A glutamate, set among small alanine side chains on a helix near the C-terminus, was the most distinctive residue of this site. The target was a bacterial transcriptional regulator of the Rrf2 family, and the binder was a nanobody. All structures and binding outcomes described here came from computational prediction, not from measurement.

Target sequence: MITRKTDYAIRCVLHLAESQKDVVMLDEIARKREISKSFLAKILQTLVKAGIVQSTRGKKGGFRLAKRAADISLLDVVESIEGPVSMNICAVDKKKCGLHSTCGVHPVWVEIRADVENRLRQMNFAELAASKKAVLNNKNIAS

Starting nanobody: DVQLQASGGGSVQAGGSLRLSCVASQNIENIKLVGWYRQVPGSQRERVALIYKGEPSYAGSVEGRFTISRDNAKNSIYLQMNNLKPEDSAVYYCRAVYRGSYWGQGTQVTVSS

Here is the predicted structure of the unmutated complex.
């Protein structure tokens, strides 16, 4: 399940991928996304730690992508915030599954998780930035 | 709307070369993303190479062997494929992203050992 923090992280990376500027200031992102600077700062720090974003020092501090936009997948950003993606309810909450080790449904959840991960891995931020209409068009992920 | 016409596919022995071409119906100078993708039956279409804001990027499996380029004067996108391997066999699709995503009709590449 995708969180508000993950949604904002995706939008931050997308903003950086679209930008013509070499370095984008925190204030610009915060204003354009209508997000508190403290919340945005936490998101950007997580992305820096994950090697997706690079910070610039100084009183005009800002951010840039640490890699080419085409080399950053949607999965990279989702996992940097949420940890390893798990769509397998049996793996996440054994009590909800009931019969996790002998369950005939468990192989189905493994396949669905792999397919979701694959789709997220195939989506990169160059493609997303070029298509202003395609960002997060999966209604099942929206919260 | 952008219409794309792909060509240049064919059969070639391993180690050979092919050059794919994709002609656009309109001026592509302002299109920020152009690319080549490929698909084998039963698999998802995968990125081979793209140019985003003038910067080319390649899938790891083709880096060093394939070269993407564009010629804005001819409204064309090219993929030079060198040192072809049997695993490169696929239908290759060109793509342009301009307010929407537009795809060519595909061109078959078959590499025999």
């Amino acid at each position: 399940m995708i969180t508000r923090k993950t949604d904002y992280a995706i939008r931050c990376v997308l903003h950086l991928a679209e930008s013509q500027k070499d370095v984008v200031m925190l204030d610009e992102i915060a204003r354009k996304r209508e997000i508190s600077k403290s919340f945005l700062a936490k998101i950007l720090q997580t992305l820096v730690k994950a090697g997706i974003v690079q910070s610039t020092r100084g009183k005009k501090g800002g951010f840039r992508l640490a890699k080419r936009a085409a080399d950053i997948s949607l999965l990279d950003v989702v996992e940097s915030i949420e940890g390893p993606v798990s769509m397998n309810i049996c793996a996440v909450d054994k009590k909800k599954c009931g019969l996790h080790s002998t369950c005939g449904v468990h192989p189905v959840w493994v396949e669905i998780r792999a397919d979701v991960e694959n789709r997220l891995r195939q989506m990169n931020f160059a493609e997303l930035a070029a298509s202003k209409k395609a960002v997060l068009n999966n209604k099942n992920i929206a919260s | 709307d952008v219409q794309l016409q792909a060509s240049g596919g064919g059969s070639v022995q391993a180690g050979g070369s092919l050059r794919l071409s994709c002609v656009a119906s309109q001026n592509i100078e302002n299109i920020k993303l152009v690319g080549w993708y490929r698909q084998v039956p039963g698999s998802q279409r995968e990125r081979v190479a793209l140019i985003y804001k003038g910067e080319p990027s390649y899938a790891g499996s083709v880096e060093g062997r394939f070269t993407i380029s564009r010629d804005n004067a001819k409204n064309s996108i090219y993929l030079q494929m060198n040192n072809l391997k049997p695993e490169d066999s696929a239908v290759y699709y060109c793509r342009a992203v301009y307010r929407g995503s537009y795809w060519g009709q595909g061109t078959q590449v078959t590499v025999s050992s």

Residues are numbered sequentially along each chain, without an antibody numbering scheme. In the starting model, the target's Glu127 formed a salt bridge with the binder's Arg95 and a hydrogen bond with framework residue Tyr37. The binder's Leu33, Leu50, Tyr52 and Val97 lay against a patch made up of that glutamate and the target's Ala69, Ala70, Ala126 and Ala130. CDR2 also made hydrogen bonds to neighbouring parts of the target. Each variant was built on, and compared with, the working design, meaning the best one up to that point.

## Variant 1: positions 50 and 52

Leu50Arg and Tyr52Phe, both in CDR2, gave a large predicted loss. Leu50 had rested on the target's Ala70 and Glu127, while Tyr52 had covered Ala69, Ala126 and Ala130 and hydrogen-bonded to the backbone of Ala17. The variant could not be placed reliably. A long, charged arginine may have fitted poorly against Ala70, but the two effects were not separated, and the starting design was kept.

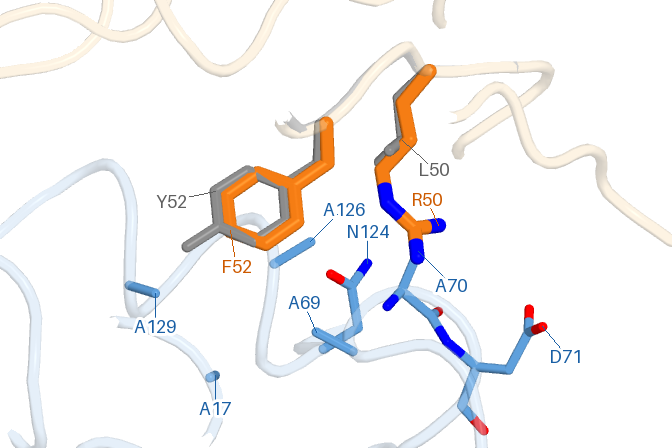
Leu50Arg and Tyr52Phe laid onto the earlier pose near Ala17, Ala70 and Ala126, with old side chains gray, new ones orange and target residues blue. In every panel, a dashed line is a polar contact in that particular model; some don't hold up in repeat predictions, and the text doesn't count them.

## Variant 2: position 97

With Val97Pro in CDR3, predicted binding was sharply reduced. Valine had touched the target's Ala130, and no dependable complex emerged without it. Proline restricts the backbone and lacks an amide hydrogen, so it may have distorted the base of the loop. It was not kept.

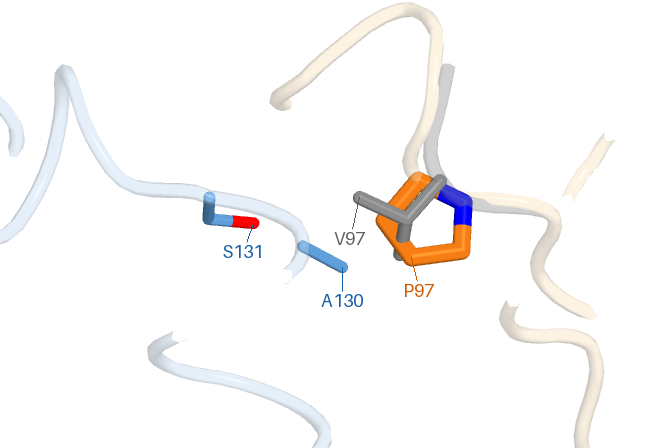
Val97Pro beside the target's Ala130 and Ser131.

## Variant 3: positions 52, 57 and 95

Tyr52Thr, Ser57Asp and Arg95Tyr together ranked far worse and were discarded. They removed the ring over the alanines, put a negative charge where serine had hydrogen-bonded to the target's Asp71, and took away the positive partner of Glu127. Any of these could have explained why the pose became uncertain.

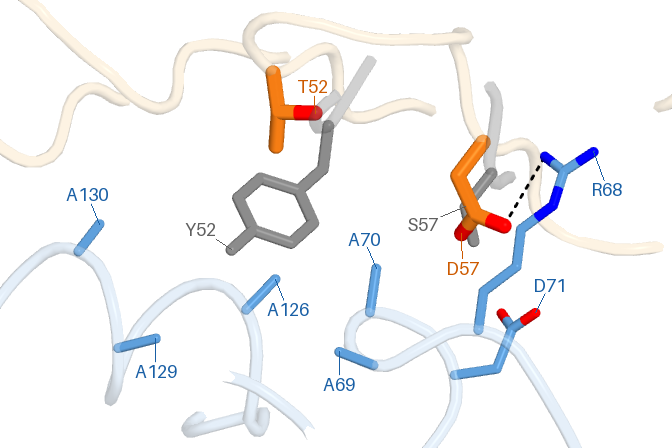
Tyr52Thr and Ser57Asp near the target's Ala69, Asp71 and Ala126.

## Variant 4: positions 50 and 52

The variant with Leu50Pro and Tyr52Trp was expected to be a much weaker binder. No trustworthy pose was found, and it was set aside. Proline could have disturbed the strand that presented Leu50 to the target's Ala70, and tryptophan may have been too broad for the space beside Ala69 and Ala126.

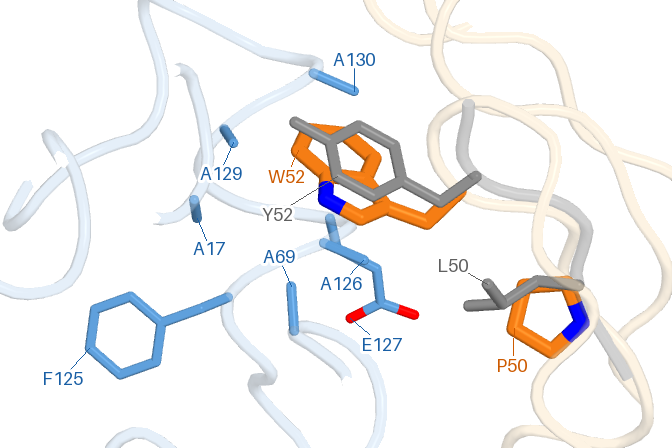
Leu50Pro and Tyr52Trp superimposed on the earlier pose near the target's Ala69, Ala126 and Glu127.

## Variant 5: positions 53, 57 and 99

Combining Lys53Phe, Ser57Tyr and Arg99Gly produced a large predicted loss. Lys53 had hydrogen-bonded to the target backbone at Ala17 and Ser19, and Ser57 to Asp71, whereas Arg99 had no lasting contact. Aromatic rings in place of the polar CDR2 side chains were a plausible cause, though the new complex was too uncertain to show it. The working design stood.

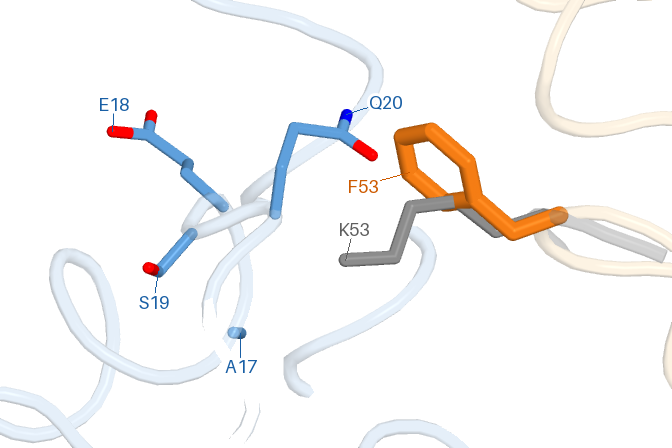
Lys53Phe laid onto the earlier pose beside the target's Ala17, Glu18 and Ser19.

## Variant 6: positions 33, 52 and 97

Leu33Met in CDR1, with Tyr52Arg and Val97Lys, ranked far worse. All the original side chains had met the target's Ala130, and Leu33 had also lain against Ala126 and Glu127. Alanines offer nothing to compensate a charge, so arginine and lysine probably suited this surface badly. The variant had no credible pose and was dropped.

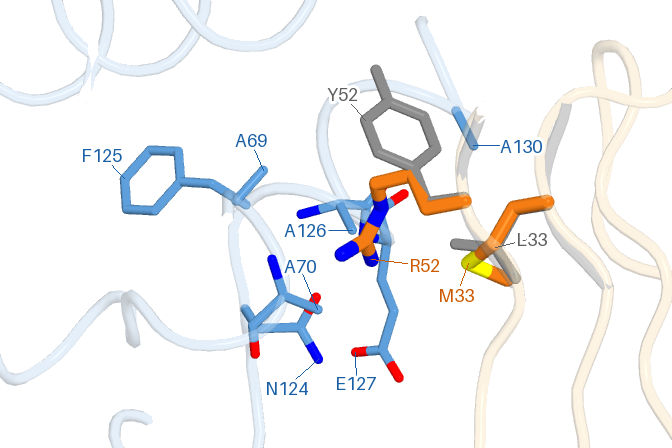
Leu33Met and Tyr52Arg overlaid on the earlier pose near the target's Ala126, Glu127 and Ala130.

## Variant 7: positions 55, 57 and 97

After Glu55Tyr, Ser57Ile and Val97Trp, predicted binding was greatly reduced. Glu55 had only grazed the target's Arg68. Isoleucine could not reproduce the serine's hydrogen bond to Asp71, and tryptophan may have crowded the helix at Ala130. With no reliable pose, these remained inferences, and none of the replacements was kept.

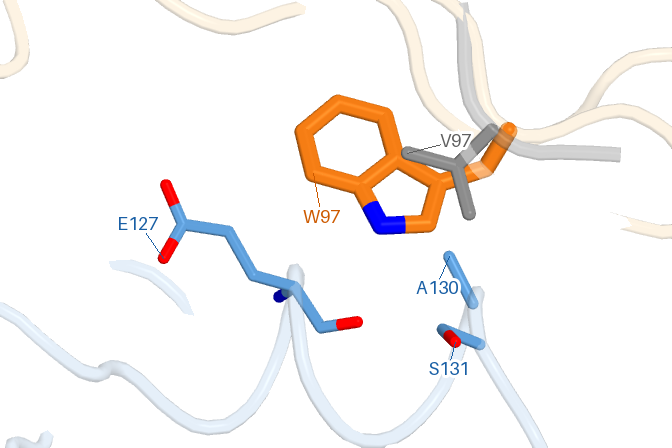
Val97Trp placed on the earlier pose beside the target's Glu127, Ala130 and Ser131.

## Variant 8: position 97

Val97Leu alone ranked worse. Leucine preserved the nonpolar character of the contact with the target's Ala130 while extending it by a carbon, yet the complex could not be modelled with confidence. The contacts did not explain the loss, and valine stayed.

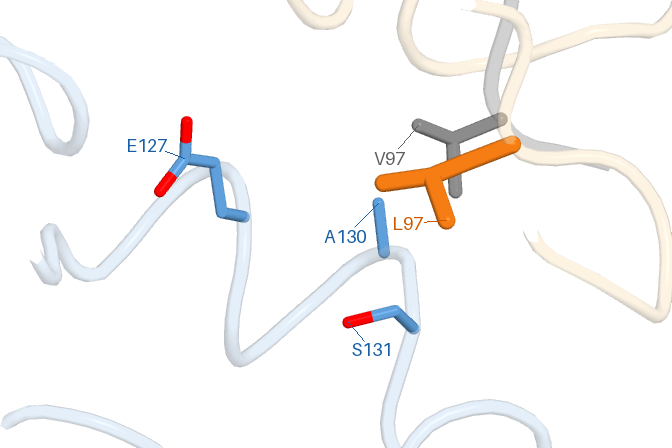
Val97Leu beside the target's Glu127, Ala130 and Ser131.

## Variant 9: position 52

Tyr52Phe by itself gave a predicted gain and became the working design. Removing the hydroxyl ended the hydrogen bond to the target's Ala17, and the binder's Pro56 lost its backbone hydrogen bond to Arg68. The ring still covered Ala69, Ala126 and Ala130, and now reached Ala129 too. Nonpolar packing therefore seemed to matter more here than the hydroxyl did. The result also pointed to Leu50Arg as the likely source of the loss in variant 1.

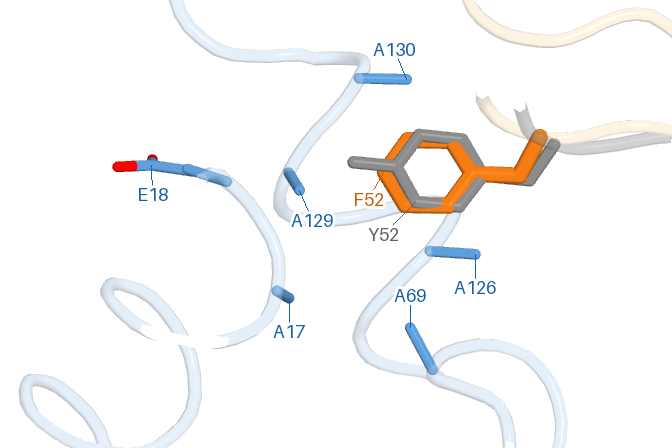
Tyr52Phe among the target's Ala17, Ala69, Ala126, Ala129 and Ala130.

## Variant 10: positions 50, 53 and 95

Leu50Glu, Lys53Ile and Arg95Thr brought a large predicted loss. Together they set a carboxylate where leucine had met the target's Ala70, removed the lysine that bonded to Ala17 and Ser19, and left Glu127 without its salt bridge. The shift toward negative charge probably suited this acidic neighbourhood poorly. No convincing pose remained, and the Phe52 design was retained.

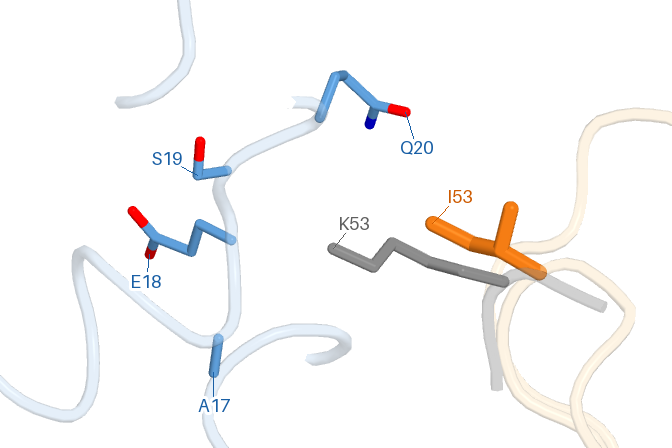
Lys53Ile laid onto the earlier pose near the target's Ala17, Glu18 and Ser19.

## Variant 11: positions 33 and 95

With Leu33Val and Arg95Ser, the nanobody was expected to be a weaker binder. Val33 kept the leucine's contacts with the target's Ala126, Glu127 and Ala130, but Ser95 made no persistent contact. The binder's Val97 came against Glu127, while Phe52 drew away from Ala130. The missing salt bridge was the likeliest cause, although the smaller side chain at 33 may have contributed. Neither replacement went forward.

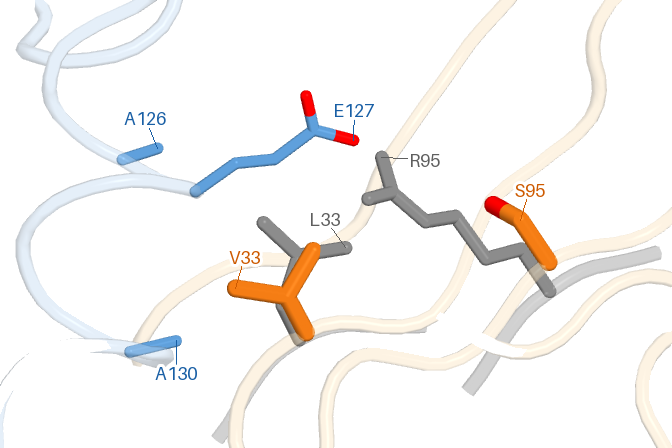
Leu33Val and Arg95Ser facing the target's Ala126, Glu127 and Ala130.

## Variant 12: positions 52 and 97

The pairing of Phe52Tyr and Val97Phe ranked far worse and yielded no dependable pose. In the working design, Val97 had been touching the target's Ser131 as well as Ala130, and a rigid ring may have been too bulky there. The pair also undid the earlier improvement at 52, so Phe97 could not take all the blame. Both were discarded.

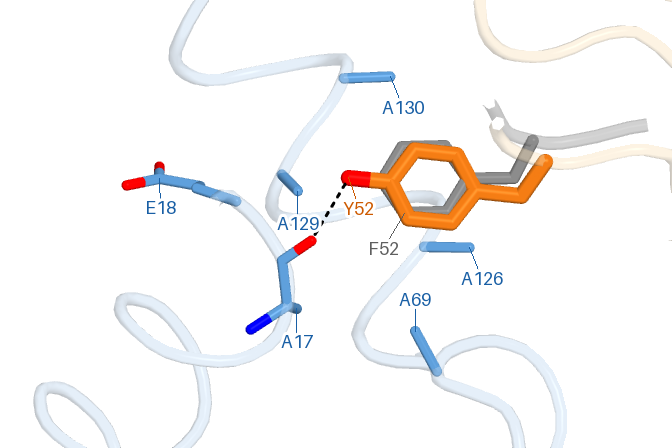
Phe52Tyr near the target's Ala17, Ala69, Ala126 and Ala129.

## Variant 13: positions 33, 50 and 57

Predicted binding was strongly reduced by Leu33Met, Leu50Ile and Ser57Val, and the variant was dropped. The first two stayed hydrophobic but altered the shapes presented to the target's Ala126 and Ala70, while valine lacked the hydroxyl that had bonded to Asp71. The pose was too uncertain to tell which mattered.

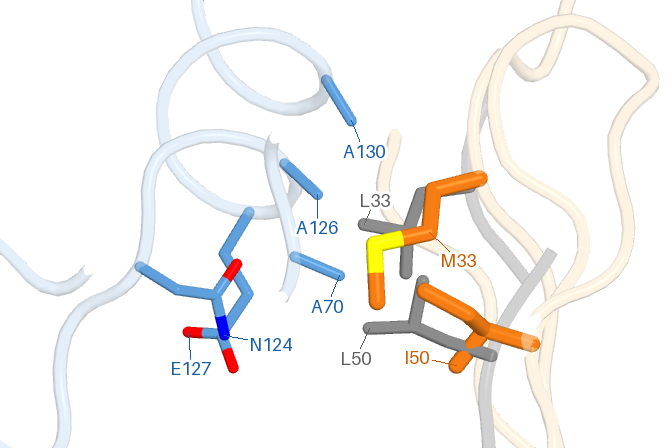
Leu33Met and Leu50Ile near the target's Ala70, Ala126, Glu127 and Ala130.

## Variant 14: position 97

Val97Leu, now on the Phe52 background, left predicted binding essentially unchanged. Leucine kept the contacts with the target's Ala130 and Ser131 and added Glu127 and Ala134, while the pose shifted. Wider contact thus brought no clear benefit, and valine was retained. The contrast with variant 8 suggested that tolerance for leucine depended on the rest of the interface.

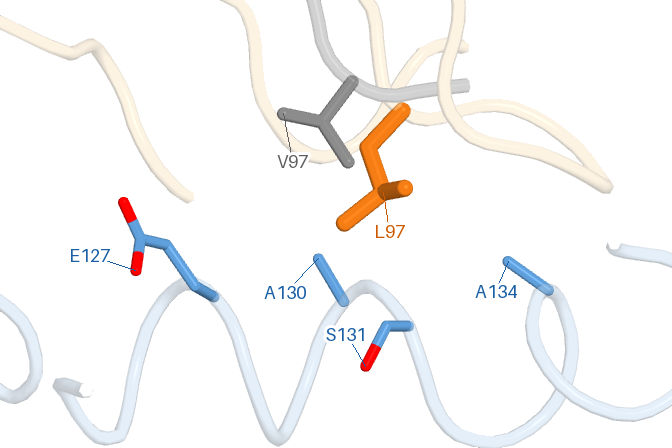
Val97Leu beside the target's Glu127, Ala130, Ser131 and Ala134.

## Variant 15: positions 99 and 100

With Arg99Gly and Gly100Asp in CDR3, predicted binding was improved. Neither position had previously held a stable contact. Gly99 now made a backbone-to-backbone hydrogen bond with the target's Ala130, and Asp100 formed a salt bridge with Lys133, although Phe52 lost touch with Ala130. Glycine's flexibility may have let the loop approach the end of the helix, where an acid suited the lysine better than a nearby arginine would. The pair, whose contributions were not separated, entered the working design.

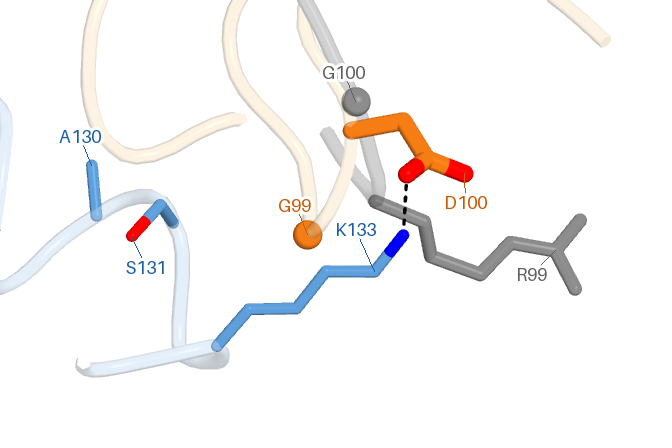
Arg99Gly and Gly100Asp near the target's Ala130, Ser131 and Lys133.

## Variant 16: positions 52 and 97

Phe52Tyr with Val97Leu ranked about the same. Tyrosine regained the hydrogen bond to the target's Ala17 backbone while keeping Ala69, Ala126 and Ala129, and leucine added a contact with Glu127. Either both were nearly neutral in this setting or their effects offset each other. The working design did not change.

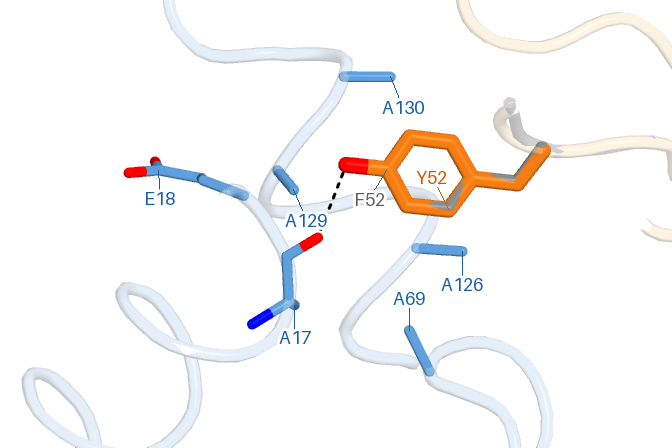
Phe52Tyr near the target's Ala17, Ala69 and Ala129, with the old binder laid onto the new pose.

## Variant 17: positions 97, 98 and 101

Val97Leu, Tyr98Asp and Ser101Asp gave a predicted gain and were carried forward. Leucine again reached the target's Glu127 along with Ala130 and Ser131, and the binder's Lys32 came to rest on Ala130. Asp98, like the tyrosine before it, only brushed Ala130, and position 101 still had no regular partner. The aspartates may have complemented the target's Lys132 and Lys133 at a distance, but the contacts did not establish this or credit any single replacement.

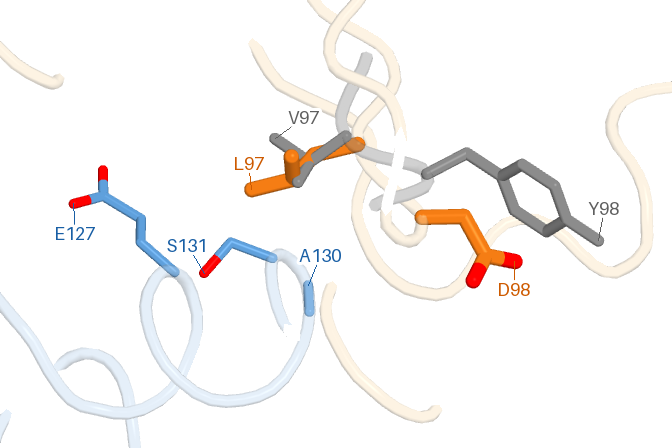
Val97Leu and Tyr98Asp beside the target's Glu127, Ala130 and Ser131.

## The resulting design

Variant 17 was the best design overall. It ranked far better than the start, with a confidently predicted interface, and carried Tyr52Phe, Val97Leu, Tyr98Asp, Arg99Gly, Gly100Asp and Ser101Asp.

Final nanobody: DVQLQASGGGSVQAGGSLRLSCVASQNIENIKLVGWYRQVPGSQRERVALIFKGEPSYAGSVEGRFTISRDNAKNSIYLQMNNLKPEDSAVYYCRALDGDDYWGQGTQVTVSS

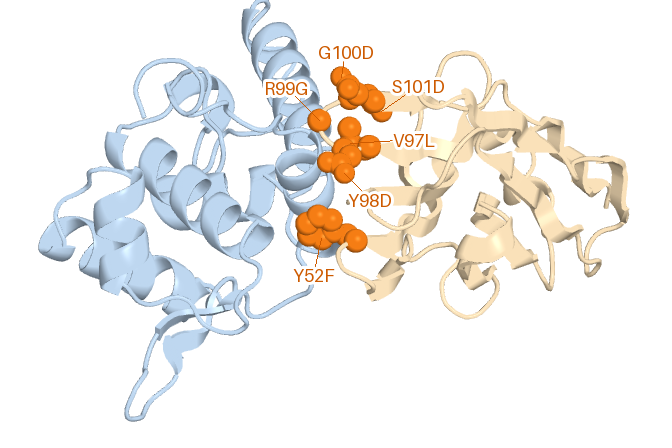
The whole final complex, with the target pale blue, the binder pale orange and side chains that differ from the start shown as orange spheres.

## What the target wanted

The predictions favored nonpolar side chains of closely matched size over the target's alanines: Leu33 on Ala126 and Ala130, Leu50 on Ala70, and Phe52 across Ala69, Ala126, Ala129 and Ala130. Tyr52Phe was the only replacement to give a predicted gain alone, though tyrosine was tolerated in a later combination. Position 97 accepted valine or, depending on the background, leucine.

Around that patch, the predictions favored specific polar partners. The binder's Arg95 and Tyr37 met Glu127, Lys53 met the backbone at Ala17 and Ser19, and Ser57 met Asp71. Every variant that replaced Arg95, Lys53 or Ser57 ranked worse, though always with other replacements present. At the end of the target helix, the better-ranked designs had a flexible, acidic CDR3, with Gly99 bonded to the Ala130 backbone and Asp100 paired with Lys133.

The predictions argued against proline at 97 and, less directly because these came in combinations, against proline at 50, charged side chains at 50, 52 or 97, tryptophan at 52, aromatic rings at 97, and leaving Glu127 without a positive partner.